The target is a DUF2513 domain-containing protein from an unclassified Synechococcus, and the sequence shown may be just one domain of it. The site is mostly strands and loops, with one residue from a helix.

Target sequence: MFSDPFIDEQFIRKLLRDINERRNDLPLHDRKIWPDAPDKILDHLQIIIDHNLIEGALIPFRGERTICIDKITWQGEEVLNRSS

Starting design, a helical minibinder of 94 residues: NVEEMKETFEEISDLANELESILKNHDFGDSEEDKKAKNQIRLILIFLVQISDDLREEAEEEIKKENPEEIREILKDLREARELLKELIKEVEQ

The predicted pose of the binder on its target:
């Protein structure tokens, strides 16, 4: 459960599902999962990292943000499997 | 530009191998902060290798098309990847 009421939990769960579908291929940078990774996706991936739902690294490259995703944590697994 | 691009790919490969050796042999320490720092470096290396592989595939296609503008853009991206690897190695060796 997120304490910030403006966090879109449904979008967070969608991104975690997208990552989970590729979990056997991790680590992957974001554009391997979302080829046109707009700022909205990148902002929510940062929230996911900040809440320890995945492990990853933010890498500035070509004047843009890139996030390399290492794994889903056990906290991320709980969010994925949570009945809502 | 094709020859310079090939040289840059070789430099990236050499730098990636050097950083991989550092990751295997260098003592980063045992604290959780030390382990996290090592893993961050590992992830940056994996990213740069993935980018280099993607750019190699693009380069093969654009050479066939004889597209010099795209080849110049690929070379620009390769130079940035090379410089990031150099900076990363420099930071680790300090």
């Amino acid at each position: 459960m997120f304490s910030d009421p403006f966090i879109d939990e449904q979008f967070i769960r969608k991104l975690l599902r997208d990552i989970n579908e590729r979990r056997n291929d991790l680590p992957l940078h974001d554009r391997k999962i979302w080829p046109d990774a707009p700022d909205k996706i990148l902002d929510h991936l940062q929230i996911i990292i900040d809440h320890n739902l995945i492990e990853g690294a933010l890498i500035p490259f070509r004047g843009e943000r890139t996030i390399c995703i290492d794994k889903i944590t056990w906290q991320g697994e709980e969010v994925l499997n949570r009945s809502s | 530009n094709v020859e310079e691009m090939k040289e840059t790919f070789e430099e990236i490969s050499d730098l990636a191998n050097e950083l991989e050796s550092i990751l295997k042999n260098h003592d980063f320490g045992d604290s959780e902060e030390d382990k996290k720092a090592k893993n961050q470096i590992r992830l940056i290396l994996i990213f740069l290798v993935q980018i280099s592989d993607d750019l190699r595939e693009e380069a093969e296609e654009e050479i066939k098309k004889e597209n010099p503008e795209e080849i110049r853009e690929i070379l620009k991206d390769l130079r940035e990847a090379r410089e990031l690897l150099k900076e990363l190695i420099k930071e680790v060796e300090q």

All structures and outcomes here are predictions from a structural model, plausible but untested. Mutations are always in the binder, and each design is built on and compared with the best so far, called the reference.

Problem: What happens with N to L at position 39, in the binder's second helix?

Solution: The design is inferior by the score. N39 hydrogen-bonds to the target's D70, whereas leucine only grazes D70 and E55. Binder Q40 also loses its bond to the backbone of target G56. A hydrocarbon probably makes a poor neighbour for these two acids.

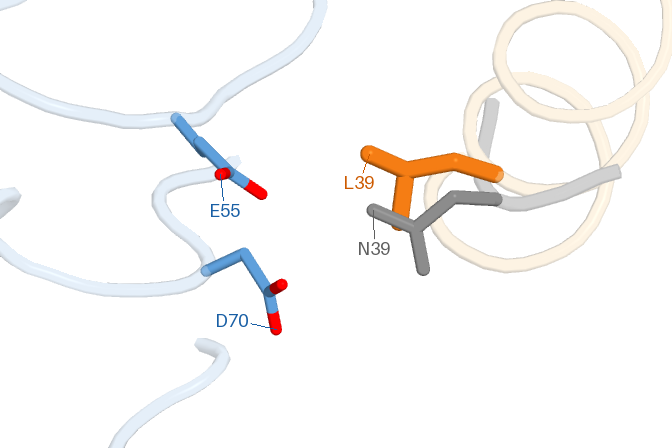
N to L at position 39, with the old side chain gray, the new one orange, and target E55 and D70 blue. Dashes in these pictures mark polar contacts in a single prediction; the discussion ignores those that don't recur across predictions.

Problem: Further along that helix, how does Q to W at position 50 fare?

Solution: It is about level by the score, so the reference stays. Glutamine hydrogen-bonds to the backbone of target P27, while tryptophan lies against P27, L28 and H29. The broader contact may offset the missing bond and some packing lost by binder L43 and I46.

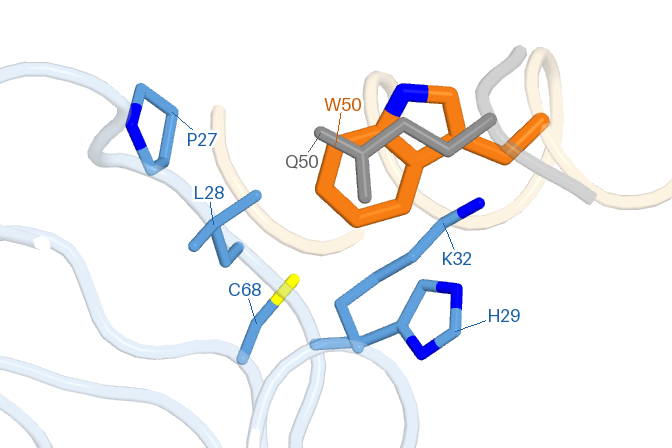
Q to W at position 50, with target P27, L28 and H29.

Problem: What about Q to I at position 50?

Solution: By the score, this one is inferior. Isoleucine meets the same three target loop residues as tryptophan, but perhaps offers too little surface to repay the lost hydrogen bond. Binder N39 and Q40 lose their hydrogen bonds too.

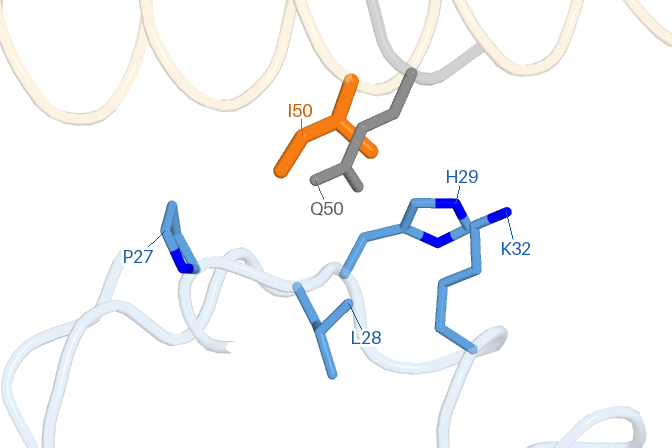
Q to I at position 50, beside target P27, L28 and H29.

Problem: In the third helix, what does K to E at position 76 do?

Solution: It is superior by the score and becomes the reference. Lysine has no lasting contact with the target, and glutamate only brushes its R62, while binder D77 gains contact with target F61. Replacing a positive charge with a negative one near arginine plausibly helps even without a salt bridge.

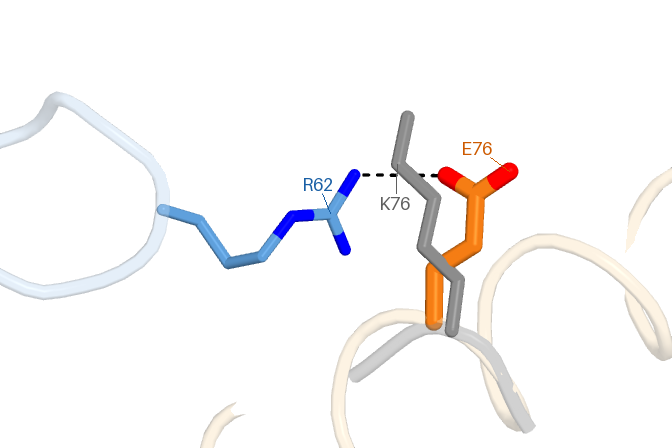
K to E at position 76, near target R62.

Problem: What comes of combining L to M at position 43, F to Y at position 47 and E to D at position 73?

Solution: The combination is far inferior by the score. In the second helix, methionine lacks leucine's contacts with target P27 and G56, while tyrosine keeps phenylalanine's partners. In the third, the shorter aspartate loses a salt bridge to target R62. No single mutation can be assigned the blame.

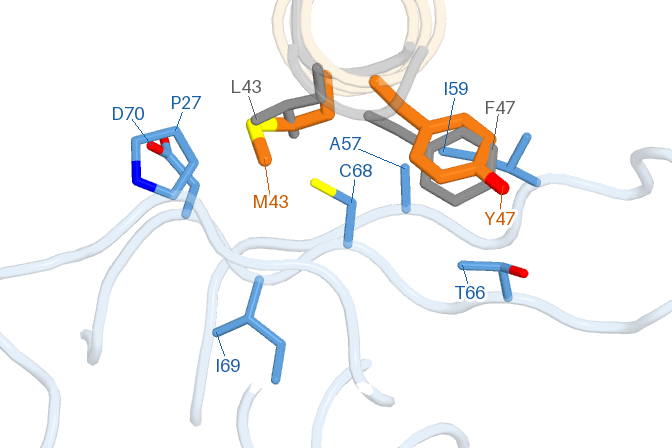
L to M at position 43 and F to Y at position 47, with target P27, A57, I59 and C68.

Problem: How about N to K at position 39, F to G at position 47 and E to L at position 80?

Solution: This set is also far inferior by the score. Lysine forms salt bridges with target E55 and D70, but binder R42 loses its own to D70. Glycine removes the ring that rests on target H29, I59, F61 and T66, and leucine gives up a bond to the backbone of target R62. Any of these could contribute.

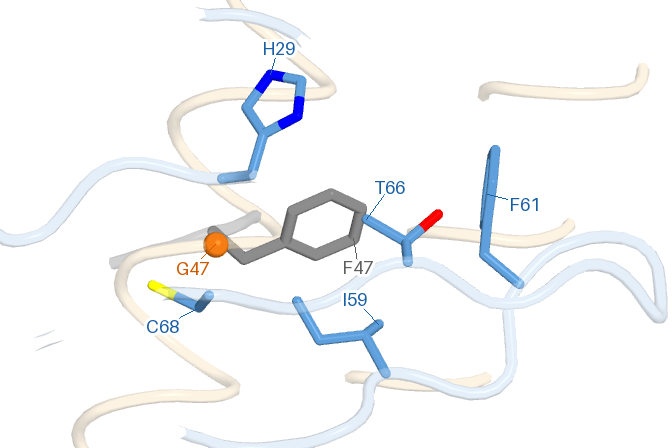
F to G at position 47, facing target H29, I59, F61, T66 and C68.

Problem: What is the effect of R to V at position 42, in the second helix?

Solution: Valine is far inferior by the score. Arginine's salt bridge to target D70 disappears, and the short, uncharged replacement finds no stable partner. With other contacts intact, the missing charge pair is the likely cause.

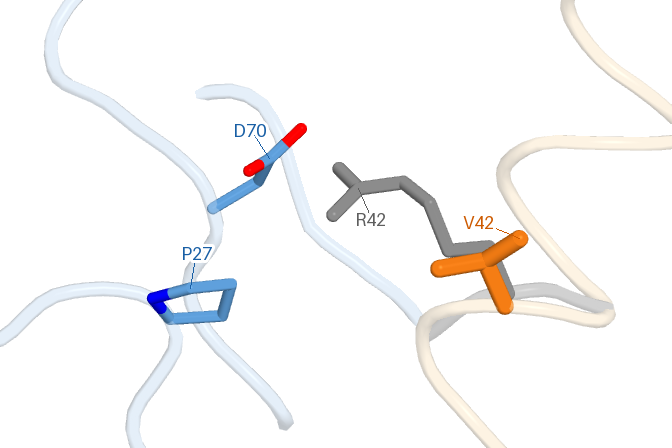
R to V at position 42, with target P27 and D70.

Problem: And R to A at position 42?

Solution: Again the design is far inferior by the score. The bridge to target D70 goes, as does binder D77's contact with target F61. Alanine suits helices better than valine, so the shared decline points to the absence of arginine.

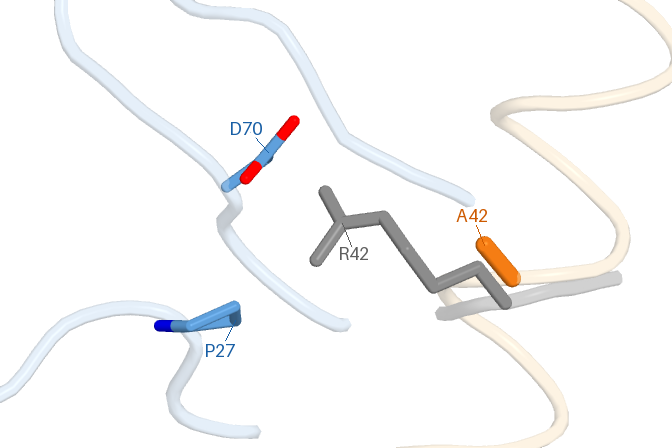
R to A at position 42, with target P27 and D70.

Problem: How does N to H at position 39 compare?

Solution: It is inferior by the score, and by a wide margin. Histidine hydrogen-bonds to target D70 just as asparagine does, although binder D77 slips off target F61. The contacts do not explain so large a drop.

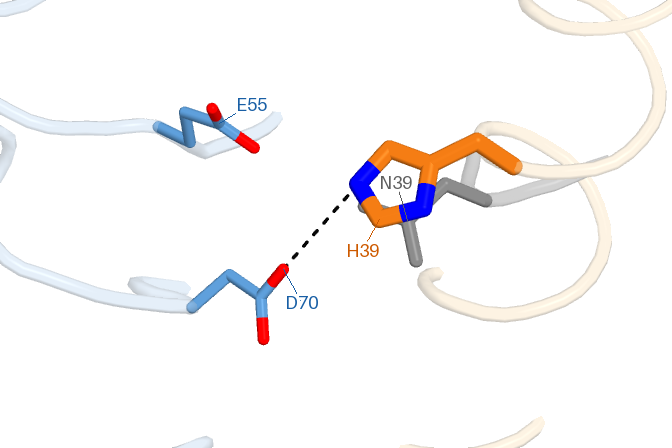
N to H at position 39, beside target E55 and D70.

Problem: What follows from E to D at position 80, in the third helix?

Solution: The result is far inferior by the score. Aspartate forms a salt bridge with target R62 but lacks glutamate's hydrogen bond to that residue's backbone. Binder D77 and L84 also lose contact with target F61. Since the charge is unchanged, reach seems to matter here.

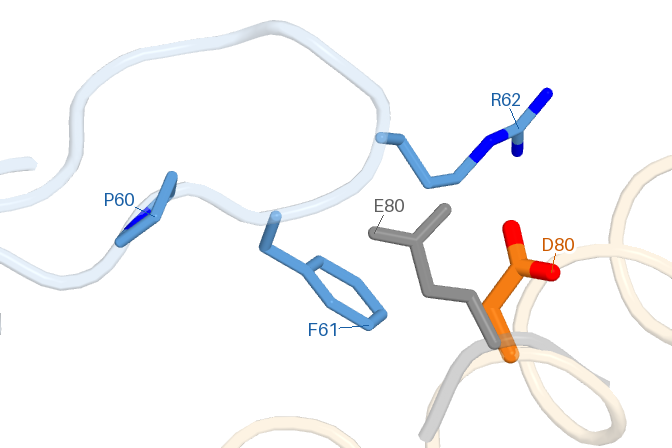
E to D at position 80, with target P60, F61 and R62.

Problem: Back in the second helix, what does D to S at position 54 do?

Solution: The score hardly moves, and the reference stands. Aspartate's salt bridge to target K32 gives way to a glancing touch from serine, suggesting that this particular bridge adds little.

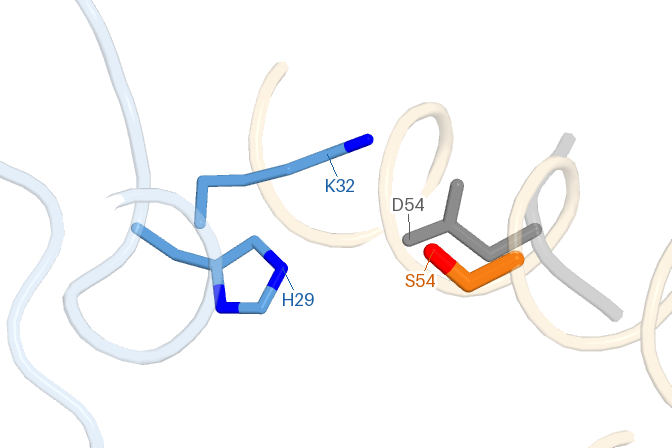
D to S at position 54, near target H29 and K32.

Problem: How does D to E at position 77, in the third helix, turn out?

Solution: The longer acid is inferior by the score. Aspartate sits against target F61 and R62 and forms a salt bridge with the latter, while glutamate keeps only the packing against R62. Binder L84 loses F61 too, so the extra length may fit poorly.

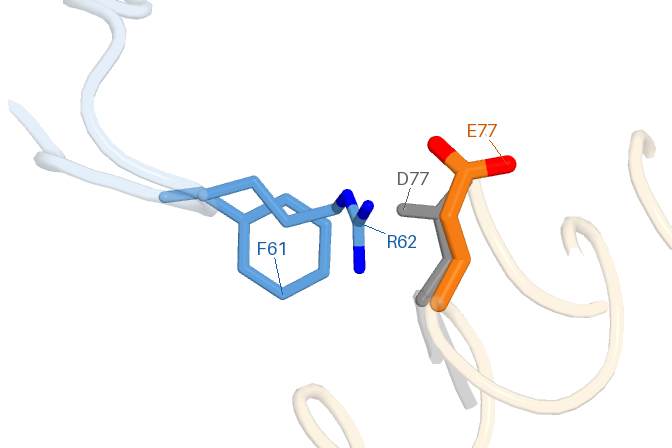
D to E at position 77, with target F61 and R62.

Problem: And D to S at position 77?

Solution: Serine is superior by the score and joins E76 in the reference. It keeps contact with target F61 and R62, trading the salt bridge for a hydrogen bond. A compact polar side chain appears to count for more here than negative charge.

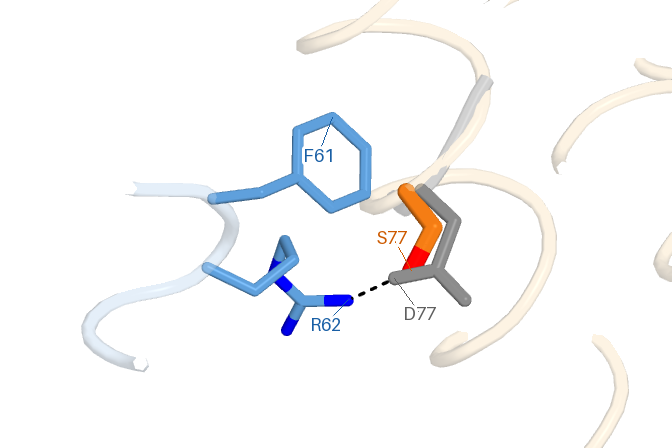
D to S at position 77, with target F61 and R62.

Problem: What happens with I to L at position 46, L to Y at position 48 and A to V at position 81?

Solution: Together they are far inferior by the score. In the second helix, L46 still meets target P27, but Y48 only skims I59 and F61, where leucine nestles against F61. In the third, V81 retains that partner. Added bulk around target F61 may disturb the fit, though the individual effects cannot be separated.

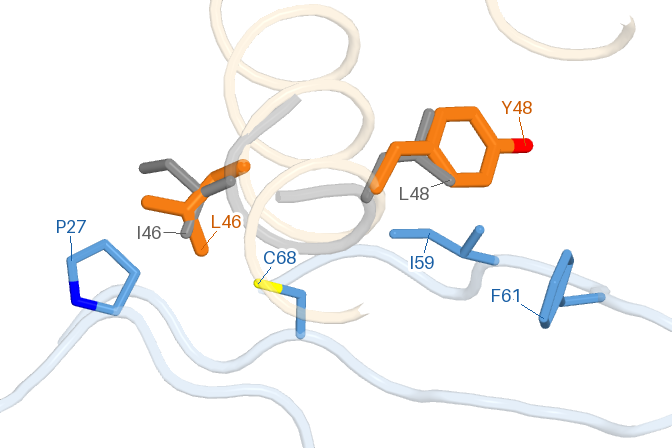
I to L at position 46 and L to Y at position 48, with target P27, I59, F61 and C68.

Problem: What about S to A at position 13, I to V at position 46 and D to E at position 54?

Solution: This design is superior by the score, and all three mutations enter the reference. Position 13, in the first helix, has no lasting target contact either way. Valine keeps target P27 and adds C68. Glutamate retains the salt bridge to target K32, rests against it and hydrogen-bonds to H29. These additions may help, but the credit belongs to the set.

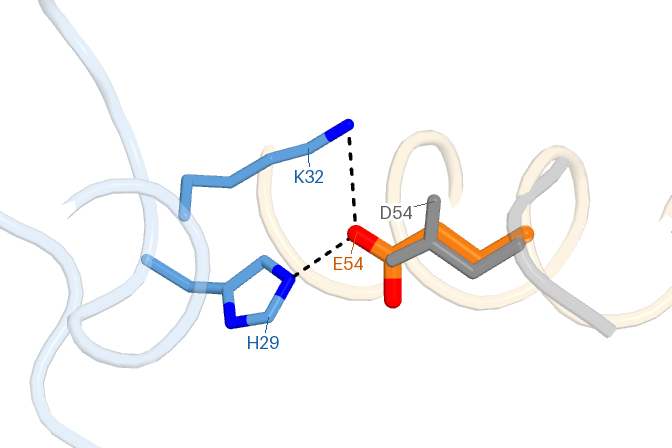
D to E at position 54, with target H29 and K32.

Problem: Where does E to N at position 54 lead?

Solution: To a design that is far inferior by the score. The shorter, neutral asparagine holds neither H29 nor K32 on the target. Since serine roughly matches aspartate in an earlier reference, charge alone is an unlikely explanation, and glutamate's reach to both partners probably matters.

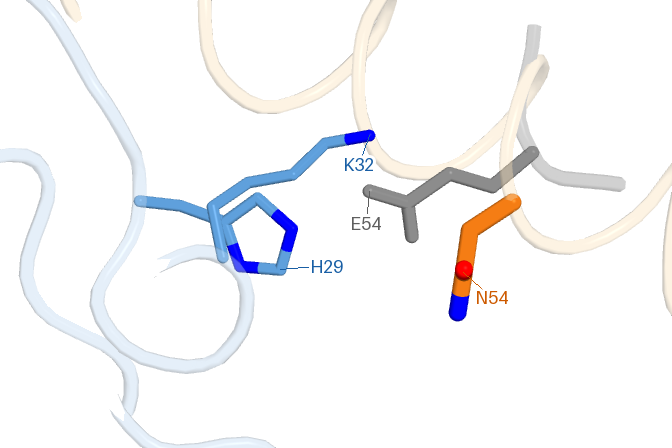
E to N at position 54, with target H29 and K32.

The best design overall carries S to A at position 13, I to V at position 46, D to E at position 54, K to E at position 76 and D to S at position 77. It is far superior to the start by the score, and its interface is predicted with confidence.

Final sequence: NVEEMKETFEEIADLANELESILKNHDFGDSEEDKKAKNQIRLILVFLVQISDELREEAEEEIKKENPEEIREILESLREARELLKELIKEVEQ

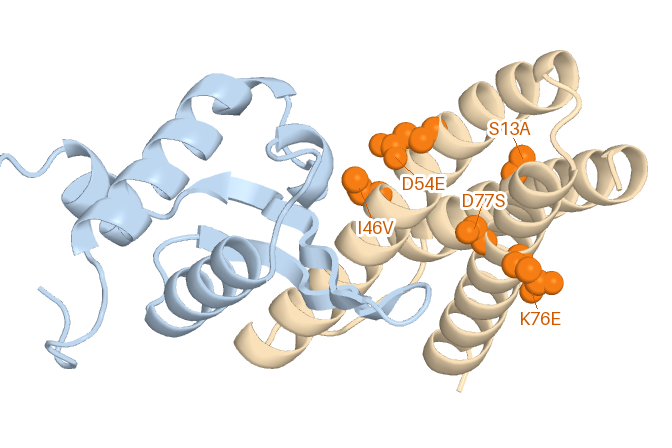
The final complex, with the target pale blue, the binder pale orange, and side chains that differ from the start as orange spheres.

For this target, the predictions favor a hydrophobic strip on the binder's second helix, where L43, I44, V46, F47, L48 and I51 cover target P27, A57, I59, F61 and C68. Around it they favor specific polar partners: asparagine at 39 and arginine at 42 for target D70, and glutamate at 54 for target H29 and K32. Glutamines at 40 and 50 bond to the target's backbone, though tryptophan is tolerated at 50. On the third helix, glutamates at 73, 76 and 80 and a small polar residue at 77 suit the surroundings of target R62.

The predictions argue against removing the binder's R42, putting leucine or histidine at 39 or isoleucine at 50, shortening E54 or E80, and lengthening residue 77. More tentatively, since the evidence comes from combined mutations, they discourage stripping the ring from binder F47 or crowding target F61.